Redesigning a Nanobody Against a Bacterial Endonuclease

Our target was a protein from Pseudomonadota annotated as an endonuclease, or possibly one domain of it, and our binder was a 119-residue nanobody.

Target sequence: MTAHLTLATALCVLGAALPATAQEIERTYPSPTAFIASTVTVPEGSEIIFLSGQLPDVADTTAAPGTVAAYGDTETQSESTFAKISALLATRDLTMGDVVSMTVYLVAPPGSDRMDFAAMMRAYNRYFGTAEQPNRPSRSTVQVAGLAAPGFLVEIEVTAARAAD

Starting nanobody: QVQLQESGGGLVQAGGSLRLSCAASGITGRVIYSAWYRQTPGKQRERIAIILSDGTTQYVDSVKGRFTISRDDAKNTMYLQMNSLIPEDTAVYYCNLHISGLEGVRDFWGRGTQVTVSS

Computed backbone of the complex, before any changes:
């Protein structure tokens, strides 16, 4: 009995990496006017930047600390928080269009048992899905019982990415 | 509407200094940050200095230590102090405001001021 073992000569291509083609961060939307992406794909070799959750700045320094009056309503707090995210991204030469993932934590304002989702969305829509910046992240929005201090109604956590050139 | 006007450009010898000013009017909304950009022929416009609303500043390496961005909120004016100028600093310099308003986030630009550094 002769067993024929055909040894296929594997041509060992010395590991010349093909030049990396520029790859874009790819986004899919359920519709052209959707407020968020269904998926965001970050290609291999991208720089990934995690931002700590951001909280609003004081809007009215004459109001008592730790109150909604000090930080403003949900829209005011959301605008302040998105502005802080935009500014942080700018120090890394990134824009809101580079945000790939977002989690929005909302607290119901005084006198309500429901988060003010529409108020947050009015601020969000200034930063995402505009003619100037059409990209939208993947996103979750959830109501929470409270944030780090009284008076906070909004905290927003984002991850951004920069595709390899 | 928001209007930006740069001034203070011109011709200067290497090693010299210039101070650029950017006067802003018609601001409606929240200024997220202010910045200076420059553009040389055939290249993309480059942001060289940024100042955030909290006063935090950042610079590209090629100007760090030589250029200083600052802001006078009472006058709605931003400045770029340029020291130890070199011929490679020759460019058109633009001021920029990044503003969130009711209609969304917009970038506003001045018309630019030429800086020419002779060797």
């Amino acid at each position: 009995m002769t067993a024929h073992l055909t040894l296929a000569t594997a041509l060992c291509v010395l590991g010349a990496a093909l030049p990396a083609t520029a790859q874009e961060i790819e986004r899919t939307y359920p519709s052209p006017t959707a407020f968020i992406a269904s998926t965001v794909t970050v290609p291999e070799g991208s720089e990934i930047i995690f931002l700590s959750g951001q909280l609003p700045d004081v809007a009215d320094t004459t109001a008592a600390p730790g109150t909604v009056a000090a930080y403003g309503d949900t829209e005011t707090q959301s605008e302040s928080t998105f502005a802080k995210i935009s500014a942080l991204l700018a120090t890394r030469d990134l824009t809101m269009g580079d945000v790939v993932s977002m989690t929005v934590y909302l607290v119901a304002p005084p006198g309500s048992d429901r988060m003010d989702f529409a108020a947050m969305m009015r601020a969000y829509n200034r930063y995402f899905g505009t003619a100037e910046q059409p990209n939208r992240p993947s996103r979750s929005t959830v109501q929470v019982a409270g944030l780090a201090a009284p008076g906070f109604l909004v905290e927003i956590e984002v991850t951004a990415a920069r595709a390899a050139d | 509407q928001v209007q930006l006007q740069e001034s203070g450009g011109g011709l200067v010898q290497a090693g010299g200094s210039l101070r650029l000013s950017c006067a802003a009017s018609g601001i409606t909304g929240r200024v997220i940050y202010s910045a200076w950009y420059r553009q040389t022929p055939g290249k993309q416009r480059e942001r060289i200095a940024i100042i955030l609303s909290d006063g935090t500043t950042q610079y590209v390496d090629s100007v760090k230590g030589r250029f200083t961005i600052s802001r006078d909120d009472a006058k709605n004016t931003m400045y770029l102090q340029m020291n130890s100028l070199i011929p490679e600093d020759t460019a058109v310099y633009y001021c920029n405001l990044h503003i969130s308003g009711l209609e969304g986030v917009r970038d506003f630009w001045g018309r630019g001021t030429q800086v020419t550094v002779s060797s």

The site was largely helical. The target's E79, S80, A83, S86, A87, A90 and T91 formed one helical face, with N125, R126 and Y127 on a second helical stretch and D93, T130 and E132 in loops. Numbering runs sequentially along each chain and follows no antibody scheme.

Every structure and every shift in binding came from computation, and none was checked by experiment. Each design was made by swapping residues in the best nanobody so far, the template, and was compared against it.

1. Grafting V105A onto the starting template was predicted to loosen its grip severely. In CDR3, V105 had packed against the target's Y127 and made a backbone-to-backbone hydrogen bond with R126. The variant found no reliable pose. Alanine keeps the same backbone groups, so the lost side-chain packing may have mattered in this version of the loop.

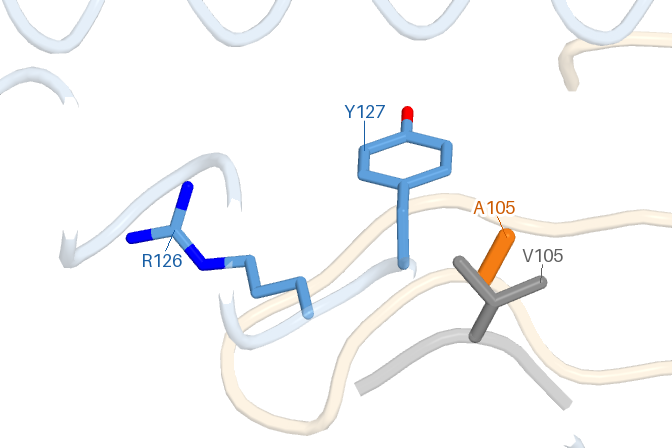
V105A beside the target's R126 and Y127, overlaid on the earlier pose, with the old side chain gray, the new one orange and target residues blue. The close-ups each come from a single predicted structure, whose polar contacts are dashed; some don't hold up in repeat predictions, and the text doesn't count them.

2. Carrying I32S, the binder was expected to bind far worse than the template. I32 in CDR1 had rested on the target's A83, S86, A87 and Y127, a mostly nonpolar patch. Serine is small and polar and probably could not cover it, and no convincing complex emerged.

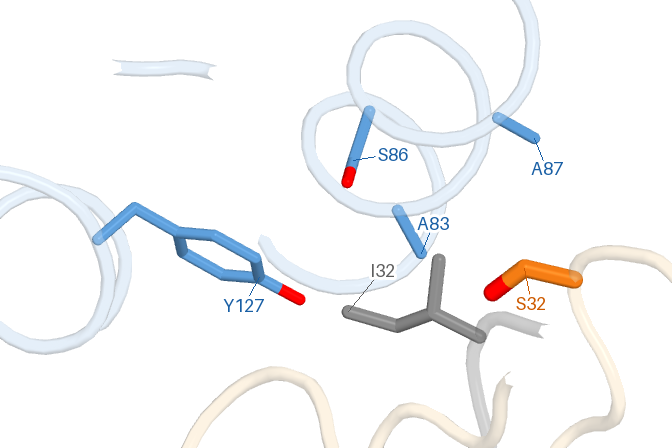
I32S with the target's A83, S86, A87 and Y127.

3. The R30K variant's predicted affinity sank far below the template's. R30 in CDR1 had lain against the target's E79 and S80, forming a salt bridge with E79. Lysine kept the charge but gave no dependable pose, suggesting that arginine's reach or flat guanidinium group mattered.

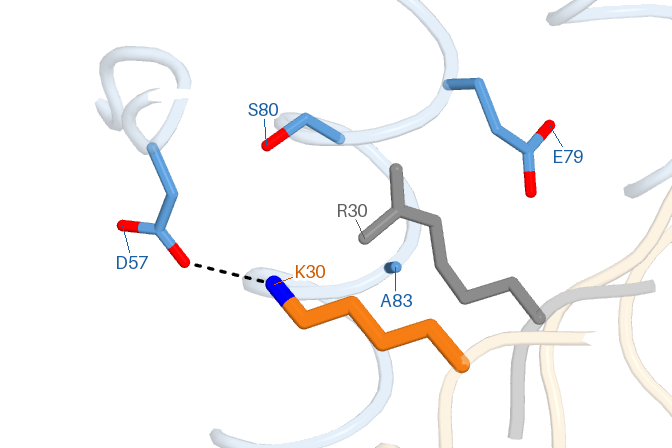
R30K with the target's D57, E79, S80 and A83.

4. Adding S100Y/G104A/V105D weakened the modelled grip sharply. In CDR3, S100 had hydrogen-bonded to the target's E79 and Y127, G104 had grazed R126, and V105 had leaned on Y127. A bulky ring at 100 or a charge at 105 could each have disturbed this cluster, but the pose became uncertain and no single swap could be blamed.

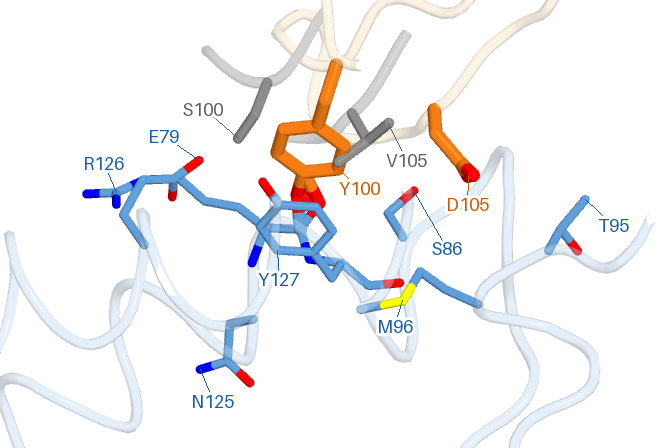
S100Y and V105D with the target's E79, S86, T95, M96, N125, R126 and Y127.

5. With I32D, the binder was predicted to bind much more weakly, and it had no trustworthy pose. Aspartate would have to shed water to sit where isoleucine had, among the target's A83, S86, A87 and Y127, with no positive partner. Like the serine result, this pointed to a need for hydrophobic bulk.

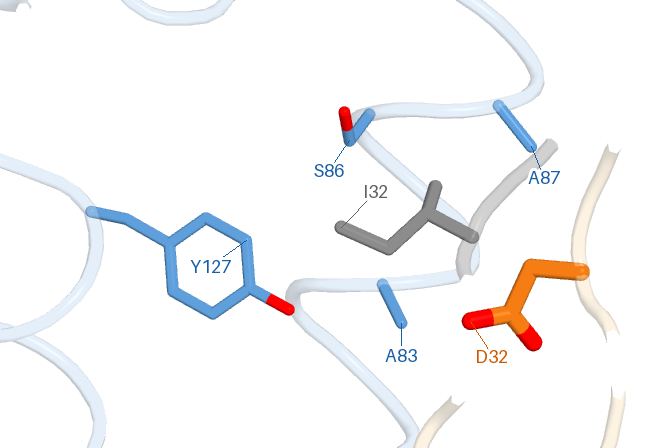
I32D with the target's A83, S86, A87 and Y127.

6. The S100Q variant's computed affinity fell well below the template's. Serine had bonded to the target's E79 and Y127 from close range. Glutamine can also form hydrogen bonds, but it was perhaps too long for that space, and its complex could not be placed with confidence.

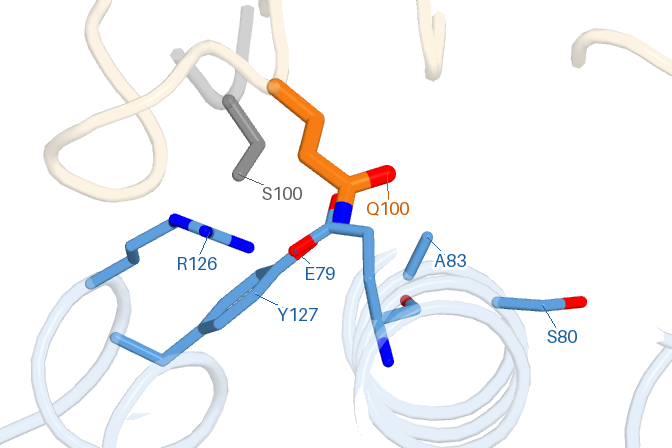
S100Q overlaid on the earlier pose, with the target's E79, S80, A83, R126 and Y127.

7. Grafting G104N onto the template improved its predicted grip. Glycine had only brushed the target's R126, whereas asparagine packed against T130 and E132 and hydrogen-bonded to E132. The binder's L102 also gained a backbone hydrogen bond to R126, while S100 stopped packing on Y127. An amide suits a carboxylate, and reaching this target loop plausibly explained the gain. This design became the template.

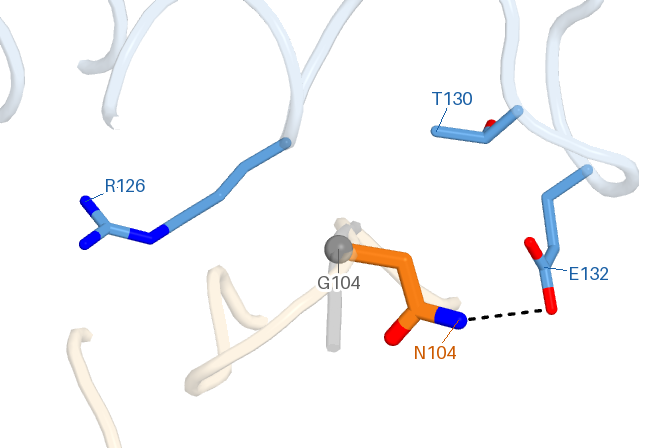
G104N with the target's R126, T130 and E132.

8. Carrying R30H/S100N/R106H, the binder was expected to bind far worse. R30 had paired with the target's E79, S100 had bonded to E79 and Y127, and R106 in CDR3 had rested on E132. No reliable pose remained. Trading arginines for shorter, mostly neutral histidines near glutamates may have hurt, though the swaps could not be separated.

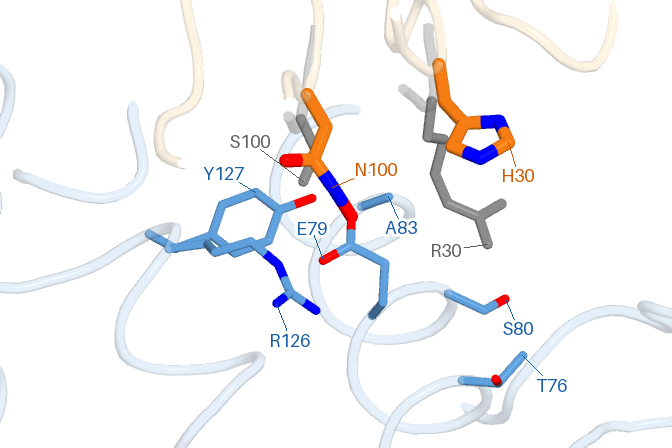
S100N and R30H with the target's T76, E79, S80, A83, R126 and Y127.

9. The L52S variant's predicted affinity dropped steeply. L52 in CDR2 had covered the target's A87 and T91, both of which offer methyl groups. Serine presumably left that surface bare, and the variant had no well-defined placement.

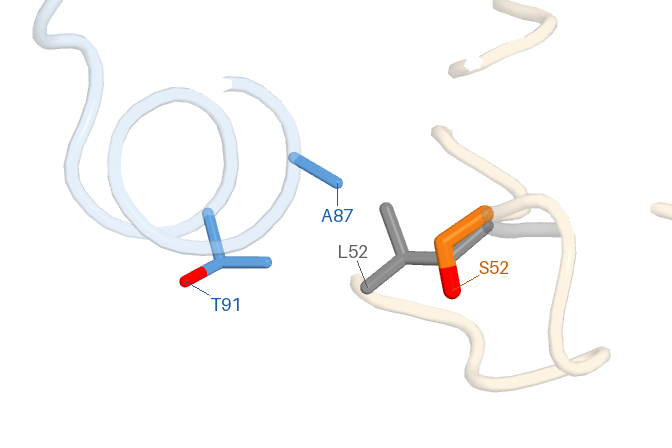
L52S overlaid on the earlier pose, with the target's A87 and T91.

10. Introducing L52F/E103D/R106E greatly loosened the modelled grip, leaving no credible pose. L52 had fitted against the target's A87 and T91, E103 had skimmed N125, R126 and T130, and R106 had touched E132. The rigid ring may have crowded the helix, or the new glutamate may have repelled E132, but neither was tested alone.

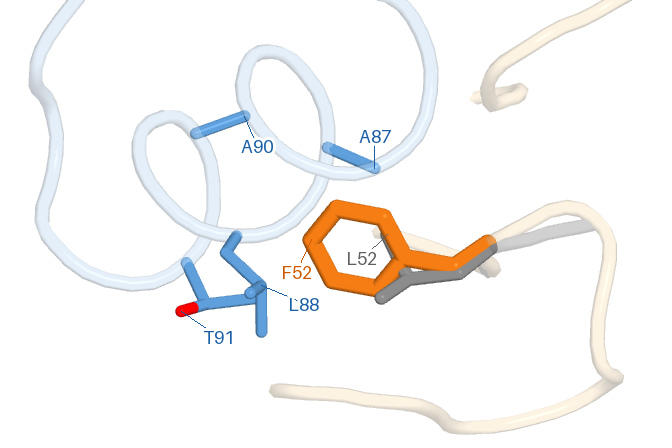
L52F overlaid on the earlier pose, with the target's A87, L88, A90 and T91.

11. Carrying S100V, the binder was predicted to bind about like the template. Valine gave up serine's hydrogen bonds and packed against the target's E79, R126 and Y127. Meanwhile the binder's R30 stopped packing on E79 and S80, and its H98 lost a hydrogen bond to S86. Gains and losses apparently cancelled, so the template stayed.

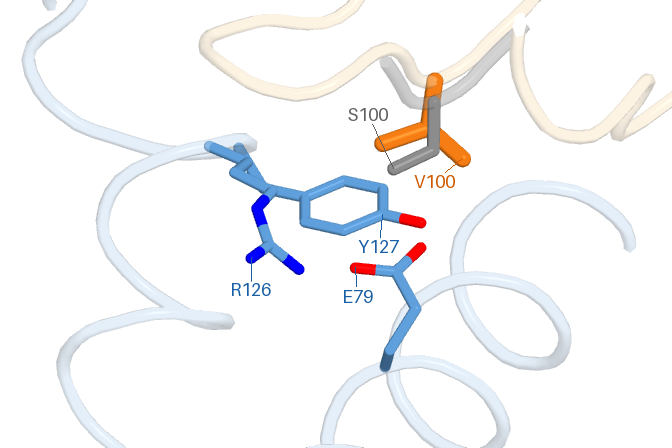
S100V with the target's E79, R126 and Y127.

12. The L102N variant's computed affinity rose above the template's. Both residues made the same backbone hydrogen bond to the target's R126, so the contacts did not explain the gain. Asparagine may simply have suited this part of CDR3 better. The swap joined G104N in the template.

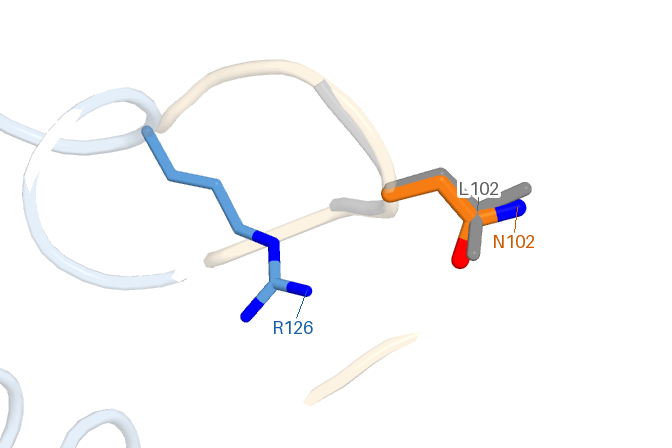
L102N with the target's R126.

13. Grafting I50L/S100V/V105A onto the template tightened its predicted grip, and all three swaps were carried forward. In CDR2, L50 kept isoleucine's contact with the target's A90 and added T91. V100 traded hydrogen bonds for packing on E79, R126 and Y127, and A105 retained both the backbone bond to R126 and the contact with Y127. The binder's R30 lost its hold on E79 and S80, salt bridge included. No swap could take sole credit: on earlier templates, S100V had been neutral and V105A very damaging. Perhaps valine at 100 now supplied packing that a smaller residue at 105 could not.

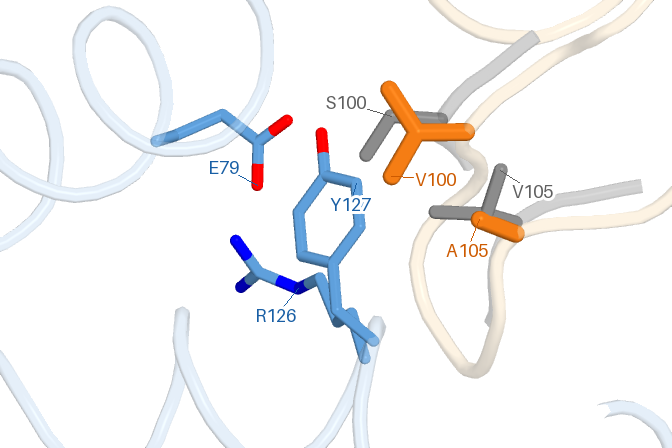
S100V and V105A with the target's E79, R126 and Y127.

14. With V100W/G101N/N102T, the binder was expected to bind far worse and had no dependable pose. V100 had nestled against the target's E79, R126 and Y127, G101 had grazed R126, and N102 had bonded to R126 through the backbone. Oversized tryptophan was one suspect, though either neighbouring swap could have reshaped the loop.

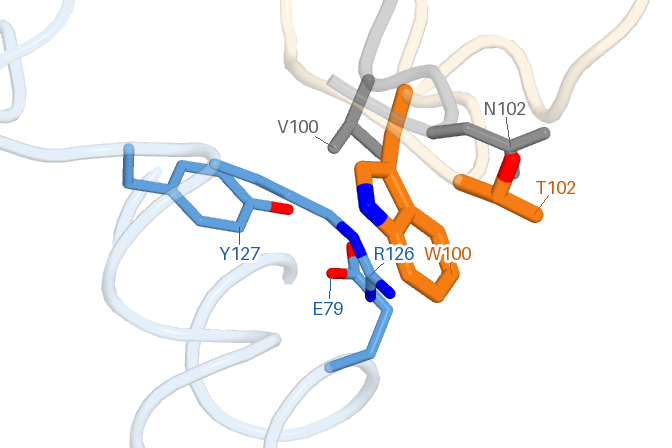
V100W and N102T overlaid on the earlier pose, with the target's E79, R126 and Y127.

15. The H98K variant's predicted affinity sank far below the template's, with no convincing complex. H98 in CDR3 had made only glancing contact with the target's S86, too little to explain the loss. A flexible, charged lysine may have been unwelcome at the base of the loop.

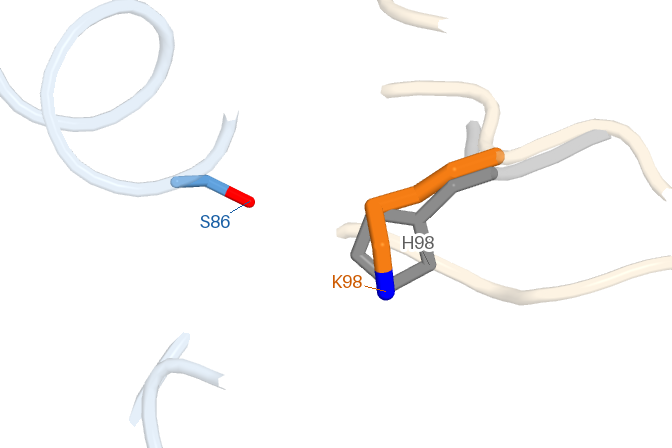
H98K overlaid on the earlier pose, with the target's S86.

16. Adding G101H weakened the modelled grip drastically and left the pose unresolved. G101 had hardly met the target's R126, so lost contacts were an unlikely cause. Glycine allows backbone angles that other residues resist, and CDR3 may have needed them.

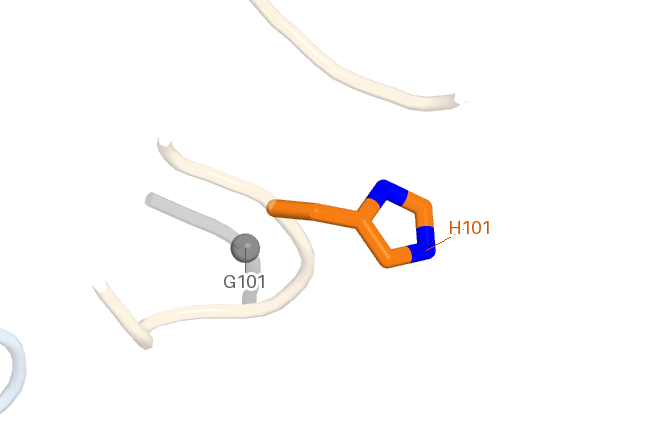
G101H, with no target residue close enough to be drawn.

17. Carrying R106L, the binder was predicted to bind much worse. R106 had packed against the target's E132. Leucine offered that acidic residue neither a positive charge nor a hydrogen bond, which may be why no reliable placement was found.

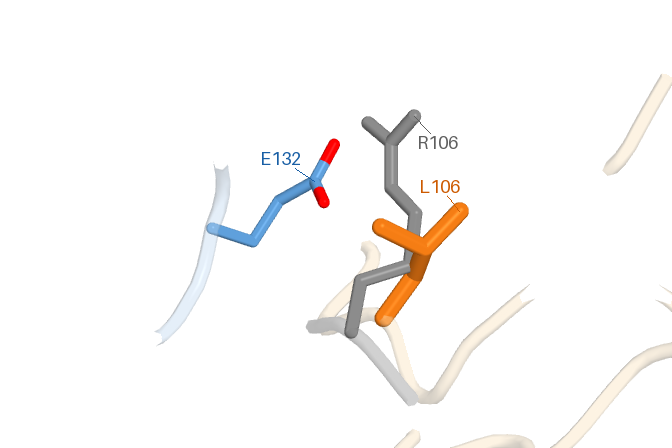
R106L with the target's E132.

18. The Y33K variant's computed affinity fell far below the template's. Y33 in CDR1 had lain on the target's A90. Lysine replaced a broad ring with a charged chain, probably a poor match for alanine's methyl group, and the pose became uncertain.

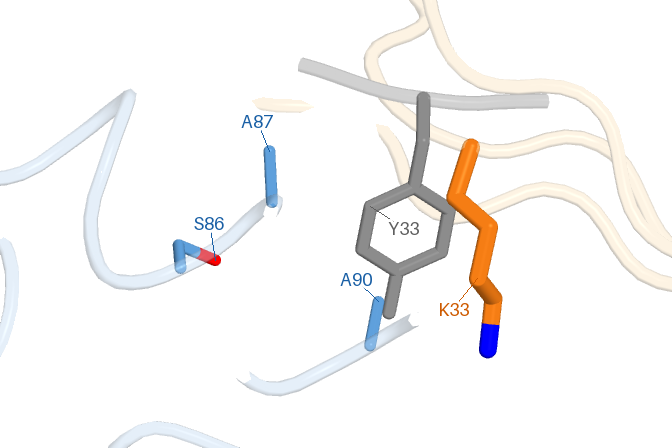
Y33K with the target's S86, A87 and A90.

The best nanobody overall was design 13, carrying I50L/S100V/L102N/G104N/V105A. It was predicted to bind far better than the starting nanobody, with a confidently modelled interface.

Final nanobody: QVQLQESGGGLVQAGGSLRLSCAASGITGRVIYSAWYRQTPGKQRERIALILSDGTTQYVDSVKGRFTISRDDAKNTMYLQMNSLIPEDTAVYYCNLHIVGNENARDFWGRGTQVTVSS

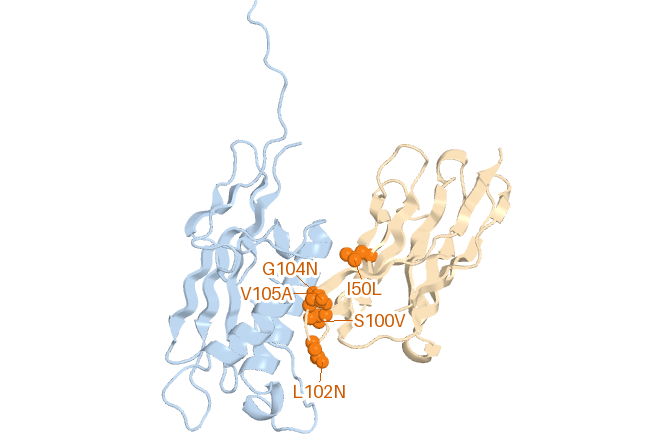
The final complex, with the target pale blue, the binder pale orange and side chains that differ from the start as orange spheres.

So what did this target want? The predictions favored hydrophobic cover for its helical face from A83 to T91, supplied by the binder's I32, Y33, L50 and L52. At the edge, the binder's framework R47 paired with the target's D93, and R47 and Q58 bonded to the backbone of A90 and T91, though neither was varied. Arginine was preferred at binder position 30, even if it finally just packed on A83.

In CDR3, the predictions favored a compact serine or valine at 100, asparagine at 102, and backbone hydrogen bonds from 102 and 105 to the target's R126. They favored N104 and R106 facing the target's E132. Position 105 needed a nonpolar side chain against Y127, with alanine succeeding only alongside other swaps. They argued against small polar or charged replacements at 32, 33 and 52, long side chains at 100, and removing the charge at 106. They also favored keeping H98 and G101, despite how little those residues touched the target.